# Side-chain replacements in a minibinder against a UPF0149 family protein

The target is a UPF0149 family protein from a Gammaproteobacteria bacterium. Its site combines an acidic loop with a helical surface of hydrophobic and charged residues. The binder was a helical design of 64 residues. Nothing here was made or assayed; all structures and binding effects are predictions.

Target sequence: MSGLNADELYAGLDEKLRDIGWDSGVPEAHGLLTGLACRGFSAKHIGNKMYMFELDSGQDSASLQALYELVLKNLESDDPVFDLMLPGDDESAFRRADEIANWCSGFAQGFCHDGDMSILQRTGPVKEMFDDIMSIARIQTDFSDDEVERQGENRALTEIEQYLRVGIQLIYEEMAVNHNPQEAVPND

Starting binder: MSRELRRRLRLRLWEIIKEFARTDDDEEPWEKLKELAEEANEAGMDWEEFYRRVKRAVERIRRR

Predicted complex (target, then binder):
């Protein structure tokens, strides 16, 4: 409820993450925390996941906990879509594609934390959505100049982004049967 | 509102978004989205505002 807009929040978070040694950018961190949230990981134990961020010994986990609590709040929102933390619209299409792929890579790492690959044995919409997330993340790892350049139009990236925004909410809701709901989700 | 109802609403939205991507004739997906928004509103989720904003924007583009 503070007066921060999305651009100010992103810039502040980017600065804090860089200050604690995270060089992979806001999208990957936000994706990783979102993947953890979809597996029901408790916010009060986020300090146990500092190693996933490759943070130095003695780093304060309060910033990560605050971001994780924001992620949980947004996932429990009544809004039809989930907001991905991506850089603003003035980036090139190549840069946008890269940041979306980074977000998806982070999500897969968080969702499969500690090597939990049980998603590979599922069927249905969560598995379908996860497979699509993995395909989007691989845009970086497949480094086809022709493919990225041919998809340089912002419209295709916007469609991918909207699909992710709806699908992340679906994953969260489908996985929530096994969540522990006593964490910072103030829906009452 | 129950978690089961939220889950069903989210699944239906995801399926509708995929329908938009798979067809040029979007009349049926729009009707489905309208019905979904009305059901969400009855459950206390203000998806009718979202629906109206998106519908209005698309209709401006379609008016040639």
């Amino acid at each position: 409820m503070s007066g921060l807009n999305a651009d100010e929040l992103y810039a502040g978070l980017d600065e804090k993450l860089r200050d604690i040694g995270w060089d992979s950018g806001v999208p990957e961190a936000h994706g990783l925390l979102t993947g953890l949230a979809c597996r029901g990981f408790s916010a009060k134990h986020i300090g146990n996941k500092m190693y996933m961020f490759e943070l130095d010994s003695g780093q304060d986990s309060a910033s990560l906990q605050a971001l994780y609590e924001l992620v949980l709040k947004n996932l429990e929102s009544d809004d039809p879509v989930f907001d991905l933390m991506l850089p603003g619209d003035d980036e090139s299409a190549f840069r946008r594609a890269d940041e979306i792929a980074n977000w998806c890579s982070g999500f897969a790492q968080g969702f499969c934390h500690d090597g939990d690959m049980s998603i590979l044995q599922r069927t249905g919409p969560v598995k379908e959505m996860f497979d699509d997330i993995m395909s989007i993340a691989r845009i970086q790892t497949d480094f086809s100049d022709d493919e990225v350049e041919r998809q340089g139009e912002n419209r295709a990236l916007t469609e991918i982004e909207q699909y992710l925004r709806v699908g992340i909410q679906l994953i969260y809701e489908e996985m929530a049967v096994n969540h522990n709901p006593q964490e910072a989700v103030p829906n009452d | 509102m129950s978690r089961e109802l939220r889950r069903r609403l989210r699944l239906r939205l995801w399926e509708i978004i995929k329908e938009f991507a798979r067809t040029d004739d979007d009349e049926e997906p729009w009707e489905k989205l309208k019905e979904l928004a009305e059901e969400a509103n009855e459950a206390g989720m203000d998806w009718e505002e979202f629906y109206r904003r998106v519908k209005r924007a698309v209709e401006r583009i379609r008016r040639r």

The binder's first helix lay along the target's Y163, V166, L170 and E173, while its third helix approached the target loop spanning S77 to V81. Every replacement was in the binder, and each variant was compared with the reference, the best design up to that point.

## D46K and F50Y

Our model estimated that D46K with F50Y boosted binding, and both were carried forward. In the third helix, F50 had rested against the target's P80, and Y50 also reached V81. Loop position 46 made no lasting contact as either residue. The tyrosine's wider reach may have helped, though the replacements were not separated.

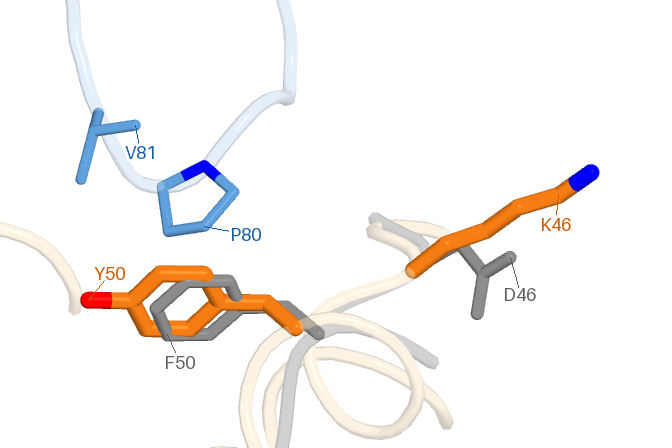
F50Y, made with D46K, near target P80 and V81, with old side chains gray, new ones orange and target residues blue. Each close-up shows one of several predicted models, with close polar atoms joined by dashes; the text follows the consensus of the predictions, so the two can differ.

## R10L

Predicted binding by the R10L variant trailed far behind the reference. R10, in the first helix, had hydrogen-bonded to the target backbone at S77, D79 and P80 and leaned on Q169 and E173. With leucine, the binder could not be placed reliably. Leucine's side chain donates no hydrogen bonds, so an anchor to the loop was probably lost.

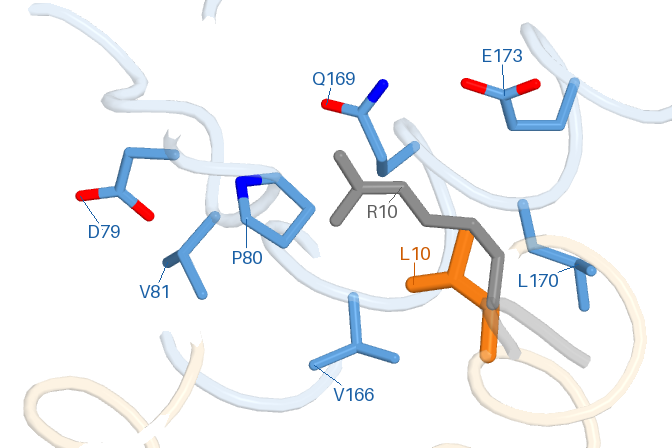
R10L among target D79, P80, Q169 and E173.

## A21L and V54F

By the model's reckoning, the variant with A21L and V54F was a stronger binder, and it became the reference. Neither original residue had steadily touched the target. L21 in the first helix now met the target's E159, I160 and Y163, and F54 in the third lay against Q162. Binder I17 and Y50 also engaged Q162, the latter by a hydrogen bond, although R3 and R6 lost some contacts. The larger side chains plausibly filled unused space, but their separate contributions are unknown.

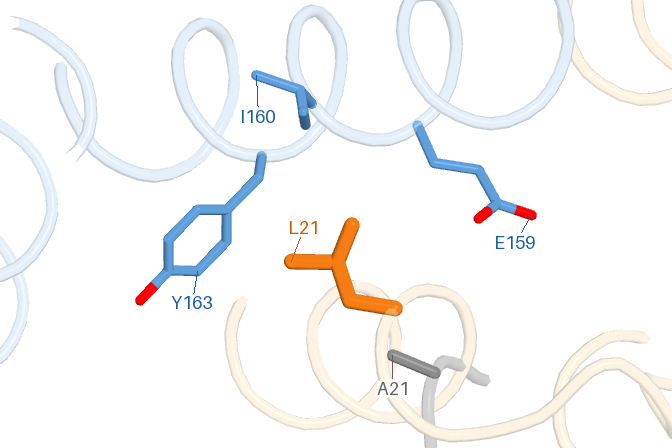
A21L beside target E159, I160 and Y163.

## R10W

Had R10W gone ahead, the reference would have remained the better predicted binder. Tryptophan covered the target's P80, V166, Q169 and E173, but gave up arginine's backbone hydrogen bonds to S77 and D79 and its salt bridge to E173. Binder L13, I17 and L21 also lost packing. New polar contacts from binder R3 and R6 apparently did not compensate.

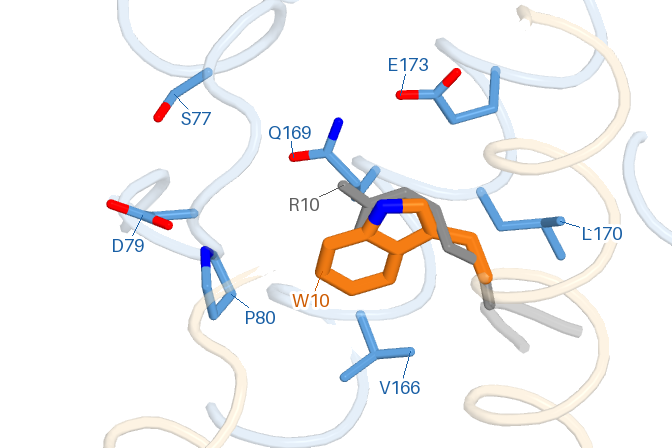
R10W near target S77, D79, P80, V166 and E173.

## M45A

The M45A variant was expected to bind less tightly than the reference and was dropped. M45, in a binder loop, had packed against the target's D78, which alanine only grazed. Binder M1 and R6 picked up packing there, while I17 lost target Q162 and L21 lost I160. The long methionine may have helped seat the binder against the loop.

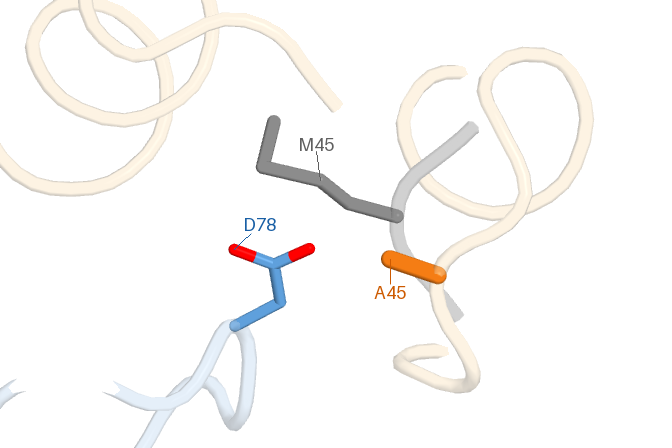
M45A next to target D78.

## R10W and I61A

The predicted effect of R10W with I61A was unfavorable for binding. W10 again traded arginine's polar bonds for packing. Near the end of the third helix, I61 had touched the target's N154 and R155, and alanine kept only R155. Since R10W was unfavorable alone, the cost of I61A could not be judged.

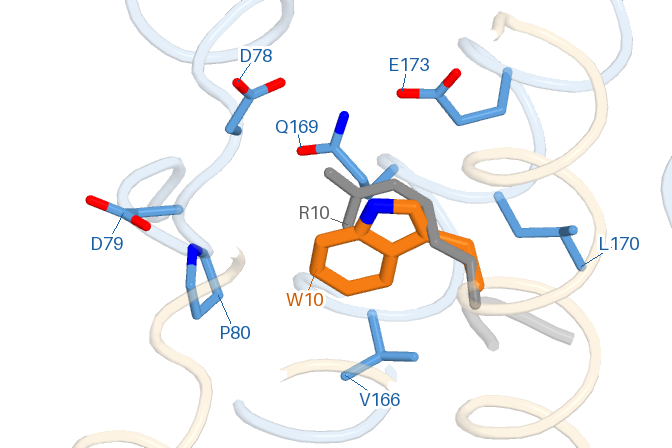
R10W near target D78, D79, P80 and E173.

## L11I

Our model estimated that L11I left binding about the same, so the reference stood. In the first helix, L11 had packed against the target's P125 and L170, whereas isoleucine only brushed L170 and E174. Close packing at this position therefore seemed dispensable.

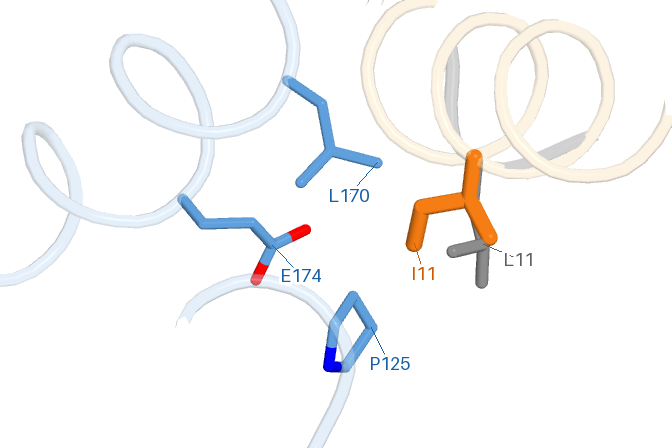
L11I beside target P125, L170 and E174.

## R7T and L21Q

Computed binding by the variant with R7T and L21Q fell short of the reference. R7, in the first helix, had lain against the target's E173 and formed a salt bridge with E174; short, neutral threonine scarcely reached either. Polar Q21 kept target Y163 but lost E159 and I160, and binder Y50 lost its hydrogen bond to Q162. Either replacement could have been responsible.

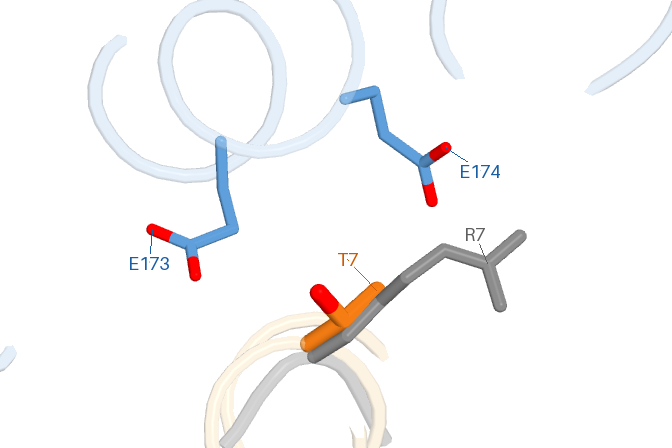
R7T facing target E173 and E174.

## R10V and K18W

By the model's reckoning, R10V with K18W gave a much weaker binder than the reference. The pair removed R10's bonds to the target loop and E173, along with the salt bridge from binder K18 to target E128. The binder settled in a different pose, with V10 on the target's Q109 and W18 on L120 and M134. Losing both charged groups from the first helix probably left the original arrangement poorly held.

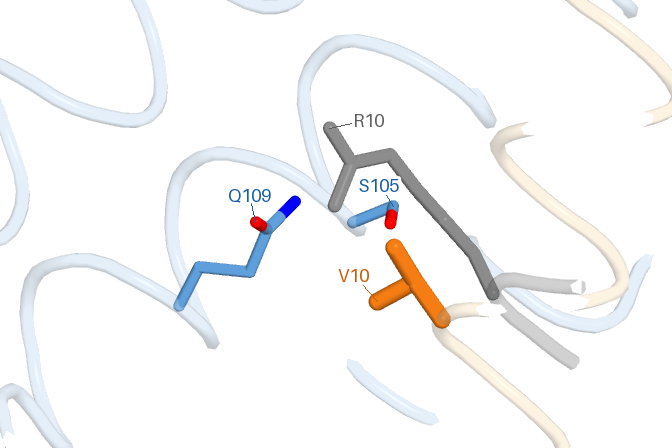
R10V near target S105 and Q109, with the old binder laid onto the new pose.

## R8D

Had R8D been adopted, it would have roughly matched the reference in predicted binding. Neither residue at this first-helix position held a contact with the target, which probably explains why charge reversal was tolerated. The salt bridge from binder R10 to target E173 disappeared without evident cost.

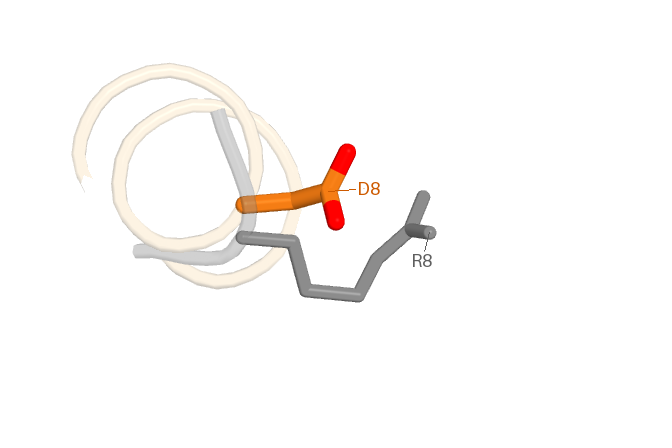
R8D, with no target residue close enough to draw.

## W47M

The W47M variant was expected to bind more tightly, and it became the reference. In the third helix, W47 had packed on the target's P80 and hydrogen-bonded to the D78 backbone. Methionine kept only the packing, but binder M1 gained target D78, M45 gained P80 and I61 gained Q151. The local contacts did not explain the improvement; a slimmer, flexible side chain may have let the binder settle better.

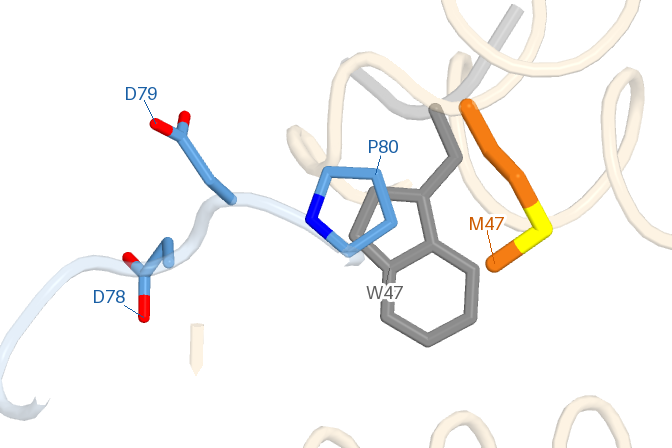
W47M against target D78, D79 and P80.

## R10W on the M47 background

The modelled effect of R10W on the updated reference was unfavorable for binding. Tryptophan again spread over the target's P80, V166, Q169 and E173 at the expense of the hydrogen bonds to the loop backbone. Binder M1, L13 and I17 lost packing too. The repeat suggested that extra covered surface could not replace those bonds.

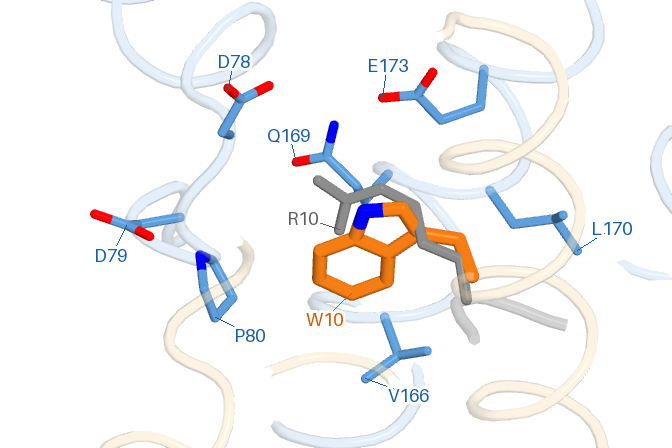
R10W among target D79, P80, V166, Q169 and E173.

## R7K and D26P

Our model estimated that R7K with D26P diminished binding, and neither was kept. K7 preserved the salt bridge to target E174, with less packing. In a binder loop, D26 had formed a salt bridge with target R155, which proline hardly touched. Binder M1, L13 and I17 also shed contacts. The lost charge pair, proline's rigid backbone or lysine's poorer fit could each have contributed.

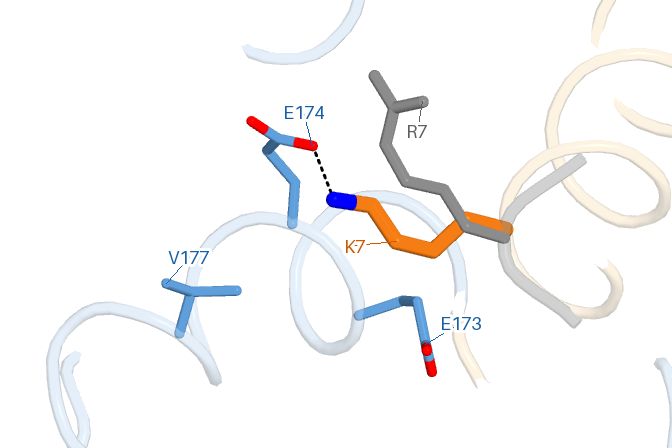
R7K near target E173, E174 and V177.

## R6M

Predicted binding by the R6M variant fell far below that of the reference. From the first helix, R6 had formed salt bridges with both D78 and E173, spanning the target's loop and helix. Methionine only skimmed D78, and binder R10 lost its hydrogen bond to target S77. New salt bridges from binder R3 and R60 did not rescue it, suggesting that a positive charge was needed at this particular spot.

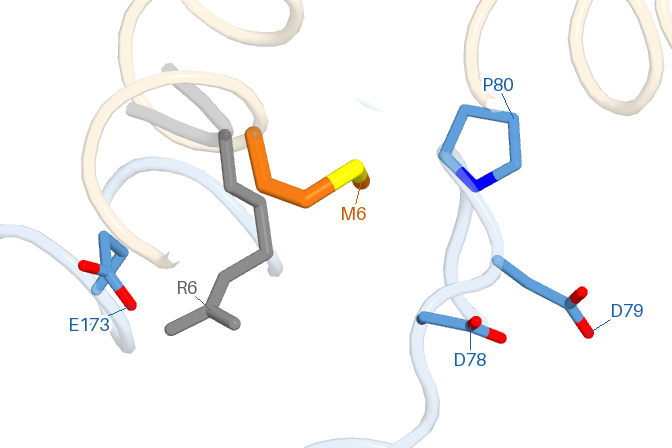
R6M near target D78, D79, P80 and E173.

## L11R and E48L

By the model's reckoning, L11R with E48L gave about as good a binder as the reference, which was retained. R11 lost the target's P125, kept L170 and added a salt bridge to E174. Position 48, in the third helix, had no persistent contact before or after. Together with L11I, this suggested that position 11 accepted varied chemistry.

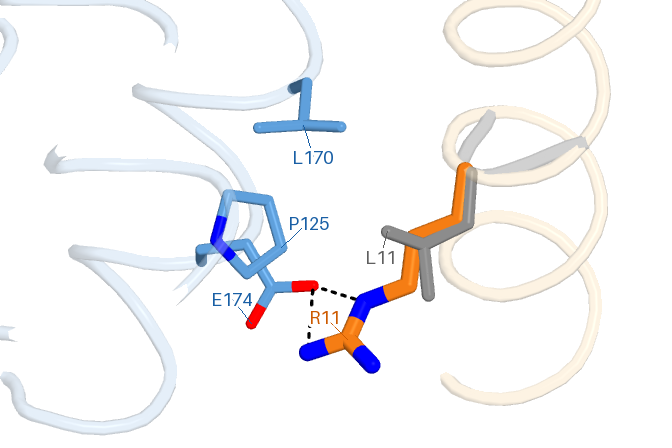
L11R beside target P125, L170 and E174.

## R3M and Y50H

Had R3M and Y50H gone ahead, the reference would have been by far the better predicted binder. The variant yielded no trustworthy pose. Near the start of the first helix, R3 had only brushed the target's E173 and A176, whereas Y50 had packed on P80, V81 and Q162 and hydrogen-bonded to Q162. The shorter histidine was thus the likelier cause, though neither replacement was tried alone.

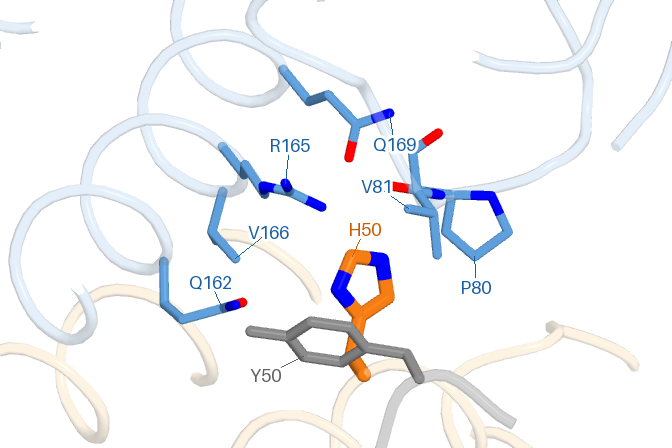
Y50H near target P80, V81 and Q162.

## R10I and L21R

The variant with R10I and L21R was expected to bind far less tightly than the reference. I10 touched the target's Q169 and L170 but made no hydrogen bonds to the loop. R21 kept only Y163, as glutamine had, and binder R6 lost its salt bridge to target D78. Earlier results made R10I a sufficient suspect, but L21R may have added to the loss.

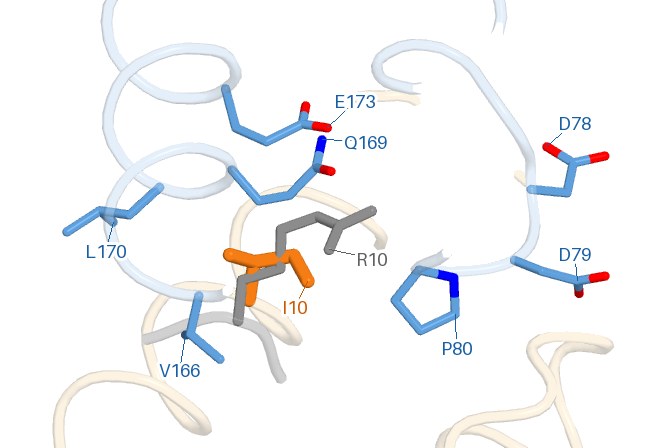
R10I among target D79, P80, Q169 and L170.

## The resulting design

The best design was the W47M variant, which also carried D46K, F50Y, A21L and V54F. Its modelled interface was confident, and its predicted binding far exceeded that of the start.

Final binder: MSRELRRRLRLRLWEIIKEFLRTDDDEEPWEKLKELAEEANEAGMKMEEYYRRFKRAVERIRRR

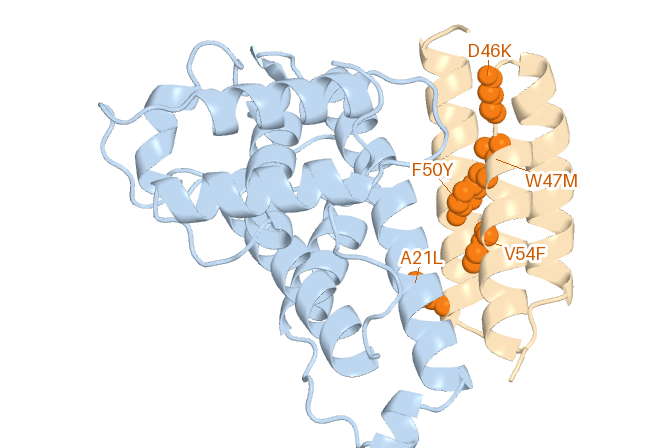
The final complex, with the target pale blue, the binder pale orange and side chains that differ from the start as orange spheres.

## What the target wants

The predictions most clearly favored two binder arginines: R10, hydrogen-bonding to the target's loop backbone, and R6, bridging D78 and E173. Every nonpolar substitute tried at these positions came with weaker predicted binding.

Along the target's helical surface, the favored design placed binder L13, W14 and I17 around V166, with W14 also covering P125, M129, Y163 and L170. These three were never varied, so their importance rests on contacts alone. Leucine at binder position 21, Y50 and F54 extended coverage toward the target's I160 and Q162, although their support came from paired replacements. Against target P80, the predictions preferred methionine to alanine at binder position 45 and to tryptophan at 47.

Salt bridges from binder R7, K18 and D26 to target E174, E128 and R155 seemed worth keeping, though none was tested alone. Binder positions 8, 11 and 48 appeared tolerant. Above all, the predictions argued against trading the two anchoring arginines for hydrophobic surface, and more tentatively against polar residues at 21 or a shorter ring at 50.